The target is a resolvase-like protein from Chloroflexus.

Target sequence: MVYSAMKRSVWAKQQGLTYKTAWRLWNEGKLPVPAEQLPNGTIIYYPPNAAQSGGAALDPRVASAEHAQDLGRQFARLVECAVQRTQTIVEVVKDIGYCRNGHRAGLIWLLCHSTAQTIVVEHRDRLTRFGFADIEAAMTAQGRSIVVI

Starting minibinder sequence: QPPYAFFLRFRDPKGTRVRNVVANSVDEMADVLTRHFARGWDVFSVEARPASEPVRDYGYIPAAADDQ

In silico complex, binder last:
Amino acid sequence: MVYSAMKRSVWAKQQGLTYKTAWRLWNEGKLPVPAEQLPNGTIIYYPPNAAQSGGAALDPRVASAEHAQDLGRQFARLVECAVQRTQTIVEVVKDIGYCRNGHRAGLIWLLCHSTAQTIVVEHRDRLTRFGFADIEAAMTAQGRSIVVI
Amino acid sequence: QPPYAFFLRFRDPKGTRVRNVVANSVDEMADVLTRHFARGWDVFSVEARPASEPVRDYGYIPAAADDQ
């Protein structure tokens, strides 16, 4: 299994940054990724499972704010589905909200920038209220798929 | 086959802290996720491993201890 947690030197090299710059971003709270300092002083960076391809991206979404309390259960069901299909979870996209003109920032990122082979959602309308067939066709054209549980 | 352990990493609302929790069932994972989402924490890493695999230790705490 490939780790997303990495030491400063490794992460800095992948980002095209110097070792000193990576430390400065952590120290100033300006990192684009989560990080923590271990008791021995080592800083561990947690980029999204970036360098991996062929895994599953999970996109749990509640239809409205009144269902937001169910997000944890929906997420767990998506994880269970990915495990049952023997897929490594490489990305997590969490959005709480409703469809707006068939458009979501997280969905655009998954379509355009993510390398995840599979997107796992609970219902088709969770991707968008408009254009599911077009989104599915775009994914298929890239050799990727959508799994609806 | 053997049960899975679910390794979850959360970051706080400001993005400056990480909390690592291991859950030993889907139901326990759902509870952990619900608690952290209620506090405004965001999950950024989820791994599922069969319970028989060696455990990497980046400070994961059991979900039962996290409940405190």

All structures and binding effects here are computed estimates that would need confirming by experiment.

The predicted affinity of the F37Q+E47D candidate, set against the starting design, comes out far behind. Binder Phe37 lies against target Leu71, Gly72 and Lys94, while binder Glu47 only grazes target Val2. The candidate has no reliable pose, perhaps because polar glutamine is a poor substitute for the ring. The starting design remains the parent.

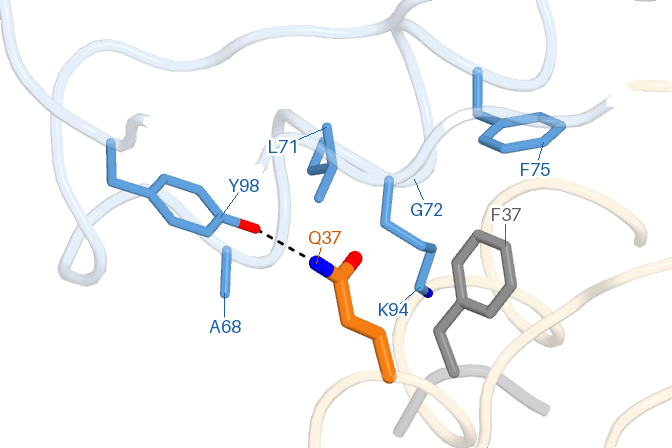
F37Q near target Leu71, Gly72, Phe75 and Lys94, with the old side chain gray, the new one orange and target residues blue. Here and below, any dashes link polar atoms that lie close in one sampled model; a bond that most other predictions lack is treated as absent in the text.

Predicted affinity for R11L+S45H: a large improvement over the parent. On the binder's third strand, Ser45 has no stable contact, whereas histidine rests on target Val2 and Tyr3 and hydrogen-bonds to the Tyr3 backbone. On the first strand, Leu11 settles onto target Pro34, which arginine only brushes. Binder Arg9, Thr16 and Val18 also gain contacts. Either mutation could contribute, and both carry forward in the new parent.

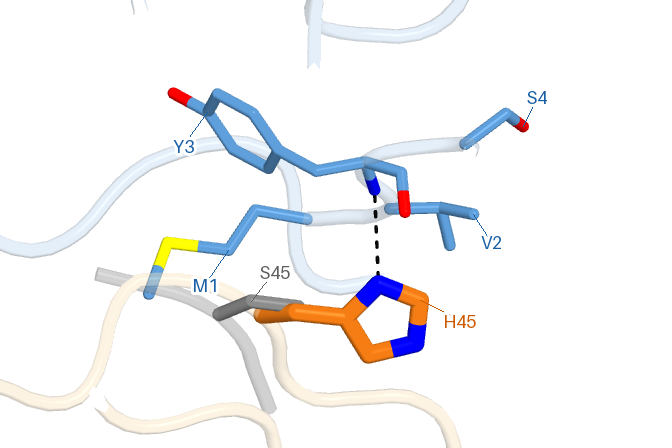
S45H beside target Met1, Val2, Tyr3 and Ser4.

If F37W+A38V goes ahead, the parent is expected to be much the better binder. Binder Phe37 sits on a target helix at Leu71, Gly72 and Phe75, and neighboring Ala38 skims target Ala68. Enlarging both may crowd the helices, and no dependable pose emerges.

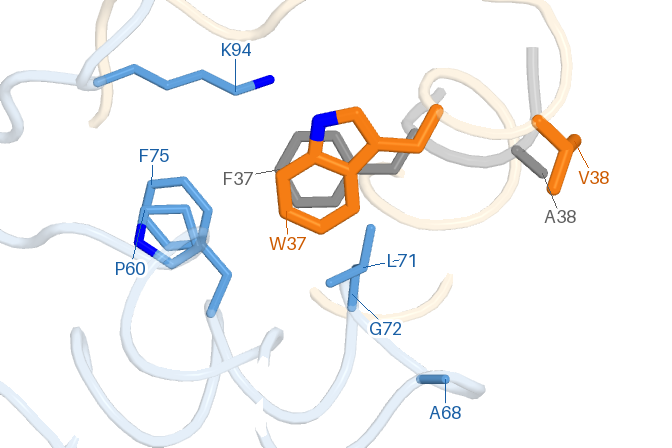
F37W+A38V near target Ala68, Leu71, Gly72 and Phe75.

The model says V18Y+V26T greatly weakens the interface. On the binder's second strand, Tyr18 keeps valine's contacts with target Glu36 and Tyr46 and adds Pro34, but loses the backbone hydrogen bond to Glu36. On the binder helix, Thr26 retains target Glu80 but lets go of Ala76, which may prefer a nonpolar partner.

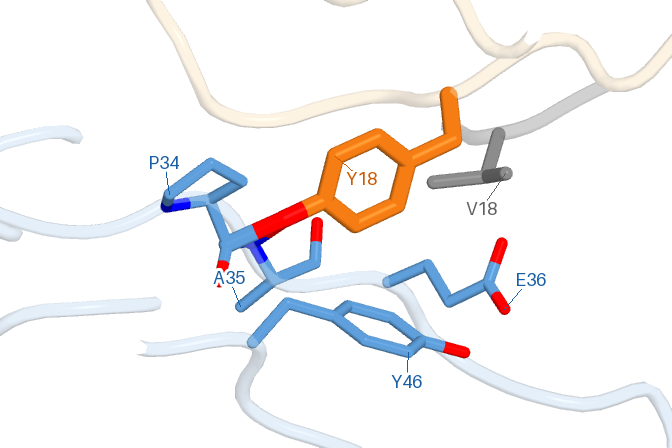
V18Y beside target Pro34, Ala35, Glu36 and Tyr46.

The computed read on T34S+H45D is a probable loss in affinity. On the binder helix, Ser34 keeps threonine's contact with target Gln69 and adds a hydrogen bond to its backbone. Binder Asp45, however, hardly reaches the target's N-terminus, where histidine both packs and bonds. The pose moves, and binder Val46 loses its backbone pairing with target Met1.

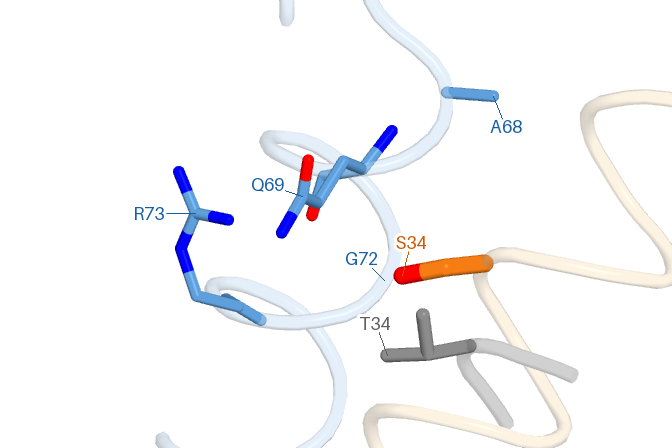
T34S near target Ala68, Gln69, Gly72 and Arg73.

Assessed for target binding, V18I+F37Y is predicted to bind less strongly than the parent. Binder Ile18 gives up valine's hold on target Glu36 and Tyr46. Binder Tyr37 touches target Leu71 and Lys94 but leaves Gly72 and Phe75. Both side chains grow only a little, which suggests a tight fit at one site or both.

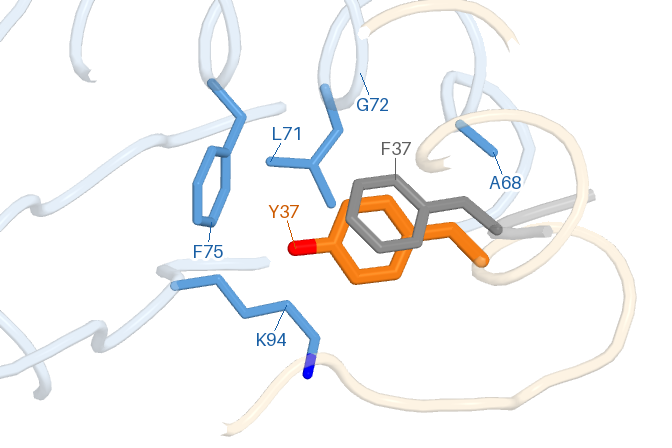
F37Y among target Ala68, Leu71, Gly72, Phe75 and Lys94.

The modelled affinity of H45S+E47D comes out behind the parent's. Binder His45 and Glu47 both lie against target Val2, and neither shorter replacement keeps a lasting target contact. The pose shifts and binder Arg9 loses its bond to the target Tyr3 backbone, so this strand probably needs reach to hold the N-terminus.

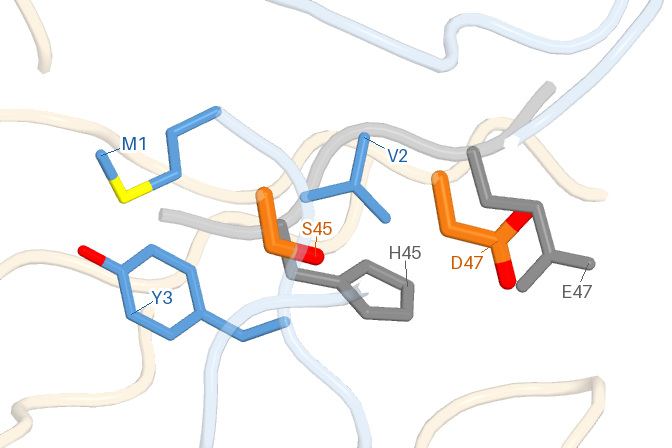
H45S+E47D beside target Met1, Val2 and Tyr3.

Predicted affinity for V26I+E47L: a steep decline from the parent. Binder Ile26, like threonine before it, keeps target Glu80 but loses Ala76, so shape may matter here more than polarity. Binder Leu47 leaves target Val2 and only skirts Ile89 to Glu91. The displaced binder finds new backbone bonds to target Thr88 and Lys94, but its Leu11 and Thr16 slip off target Pro34 and Trp26.

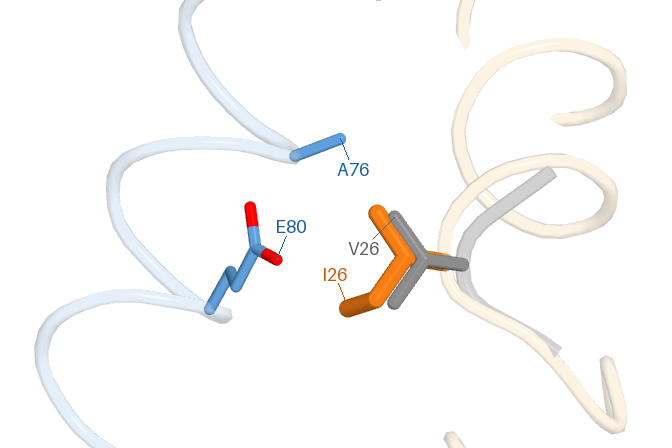
V26I near target Ala76 and Glu80, with the old binder laid onto the new pose.

With L33I+F44D, the parent is expected to remain by far the better binder. Binder Leu33 covers target Gly72, Phe75 and Ala76, and binder Phe44 contacts target Tyr3, Pro34 and Tyr46. The candidate has no trustworthy pose. A charge among those rings is likely costly, and isoleucine's branching may also spoil the helix fit.

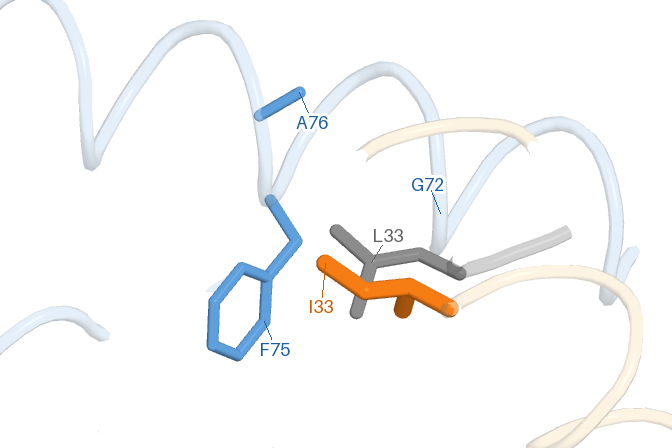
L33I facing target Gly72, Phe75 and Ala76.

The model says Q1V+D42W weakens the interface. Binder position 1 only brushes target Gln84 with either residue. Binder Trp42 trades aspartate's salt bridge to target Lys94 for packing against Leu71, Val92 and Lys94, while several contacts with the target's N-terminus disappear. The added nonpolar surface apparently does not cover those losses.

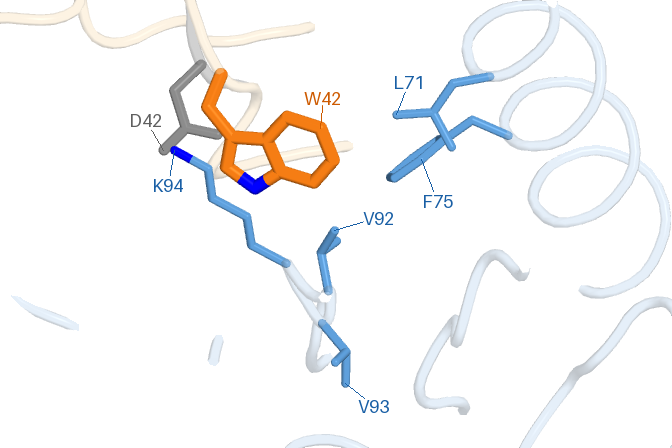
D42W near target Leu71, Phe75, Val92 and Lys94.

For F6M+F44L, the prediction is probably a large loss in affinity. Binder Met6 barely reaches target Val79, on which phenylalanine rests. Binder Leu44 keeps target Pro34 but loses Tyr3 and Tyr46. Both replacements are hydrophobic, which suggests that a ring's breadth matters in at least one place.

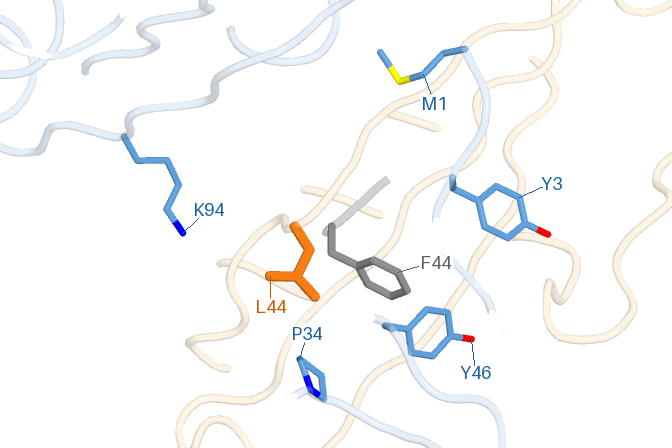
F44L among target Met1, Tyr3, Pro34 and Tyr46.

Y4E+V46Y is computed to bind the target far less strongly than the parent. Binder Tyr4 leans on target Val83, and binder Val46 fits against target Phe75 and Val79. No credible pose results. Glutamate brings charge to a nonpolar contact, and tyrosine may be too large for valine's space.

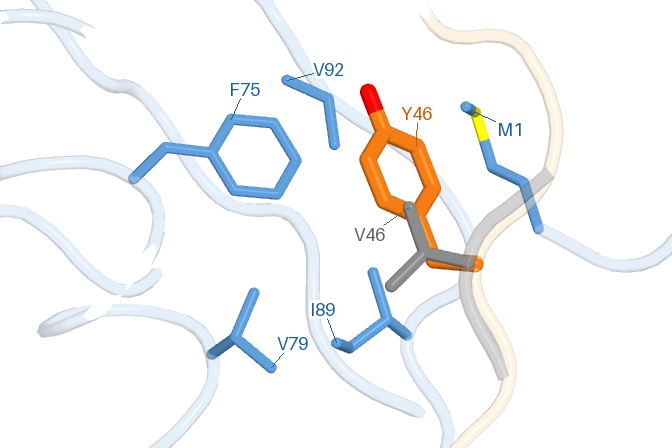
V46Y near target Met1, Phe75, Val79 and Ile89.

The predicted affinity of A30L+F37L falls far behind the parent's. Binder Ala30 meets target Arg73, and binder Phe37 meets target Leu71, Gly72 and Phe75. The candidate cannot be placed with confidence. Leucine may be too bulky at position 30, or unable to mimic the flat ring at 37.

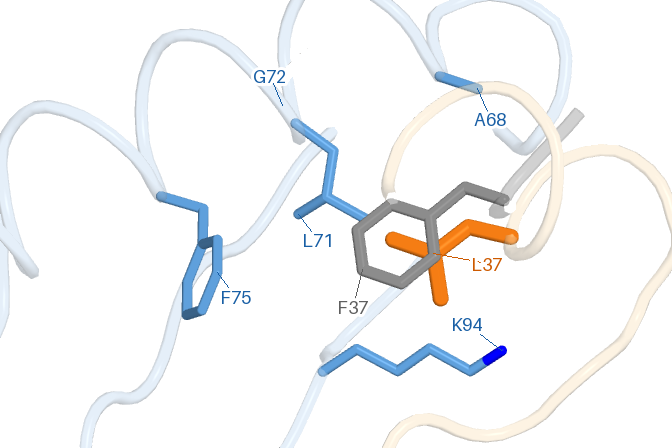
F37L near target Ala68, Leu71, Gly72 and Phe75.

Computed affinity for G15V+V18Y: a decline from the parent. Binder Gly15, in a loop, grazes target Trp26 and Ala35, while valine there makes no consistent contact. The pose changes, and binder Tyr18 lands on target Lys30, Leu31 and Pro32. As with the earlier replacements of Val18, the backbone bond to target Glu36 is lost.

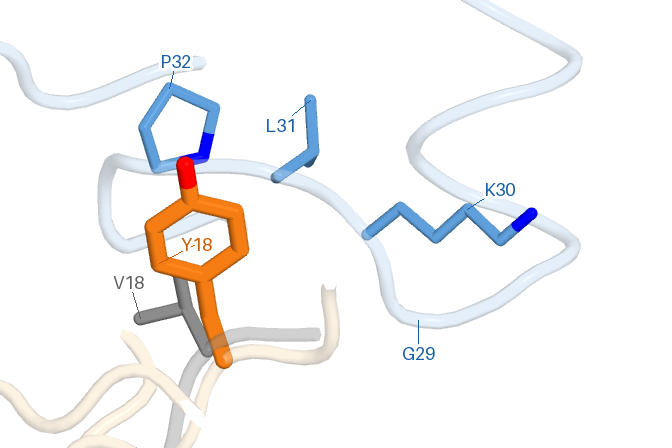
V18Y near target Lys30, Leu31 and Pro32, with the old binder laid onto the new pose.

If Q1N+V46I goes ahead, the parent is predicted to be the much stronger binder. Binder position 1 stays marginal beside target Gln84. Binder Ile46 keeps target Val79 but loses Phe75, and its backbone pairs with target Val90 in place of Met1. One extra carbon may be enough to push the strand into this altered pose.

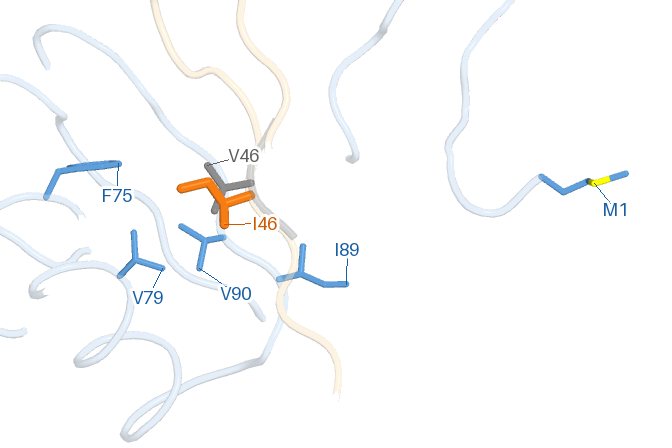
V46I among target Met1, Phe75, Val79, Ile89 and Val90.

According to the model, T34S+H45S weakens the interface. Binder Ser34 again bonds to the target Gln69 backbone, and binder Phe37 gains target Ala63 and Ala68. Binder Ser45 touches target Tyr3 but lacks histidine's hydrogen bond and Val2 contact, a loss that plausibly outweighs those gains.

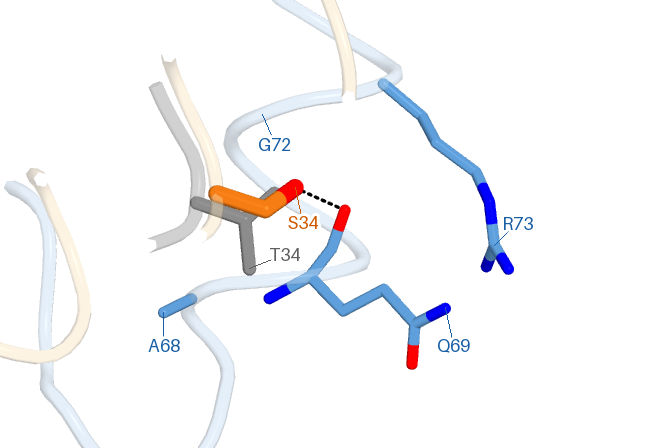
T34S beside target Ala68, Gln69, Gly72 and Arg73.

The computed read on D12S+T34S is a probable gain in affinity. Binder position 12, in a loop, has no persistent target contact before or after. Binder Ser34 packs against target Gln69 and bonds to its backbone, and binder Phe37 gains target Ala68, this time with His45 in place. That suggests serine lets the helix seat better, though the contacts cannot exclude an indirect effect of D12S. Both mutations are kept.

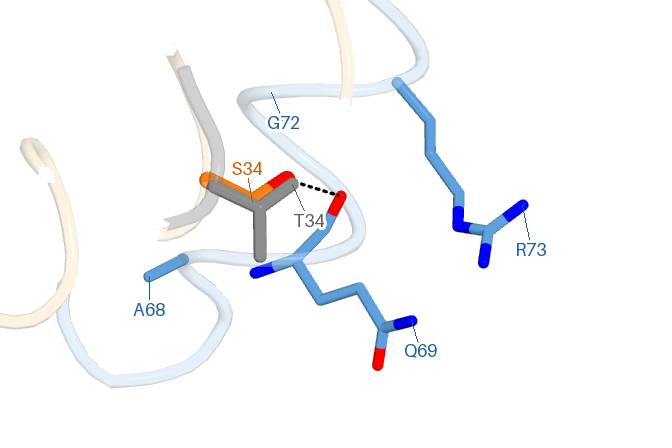
T34S facing target Ala68, Gln69, Gly72 and Arg73.

The best design overall carries R11L+D12S+T34S+S45H and is predicted, with a confidently modelled interface, to bind far better than the starting design.

Final sequence: QPPYAFFLRFLSPKGTRVRNVVANSVDEMADVLSRHFARGWDVFHVEARPASEPVRDYGYIPAAADDQ

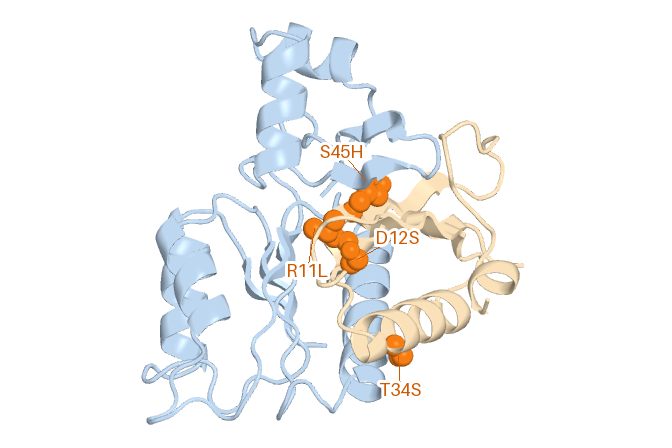
The final complex, with the target pale blue, the binder pale orange and side chains that differ from the start as orange spheres.

The predictions favor a binder that covers the target helix from Ala68 to Val83 with closely fitted, mostly nonpolar side chains. On the binder these are aromatic Tyr4, Phe6 and Phe37, aliphatic Met29 and Leu33, and compact Val26, Ala30, Val43 and Val46. A small hydroxyl side chain at binder position 34 can bond to the target Gln69 backbone.

They also favor holding the target's N-terminus with binder His45, Arg9, Glu47 and the Val46 backbone. Binder Phe44, Leu11 and Val18 cover the patch around target Pro34, Glu36 and Tyr46, and binder Asp42 supplies a negative charge for target Lys94.

Mutations came in pairs, so individual preferences are inferred. With that caveat, the predictions argue against replacing Phe37 or Phe44, enlarging Val18, Val26 or Val46, shortening His45, or putting charge on the nonpolar contacts.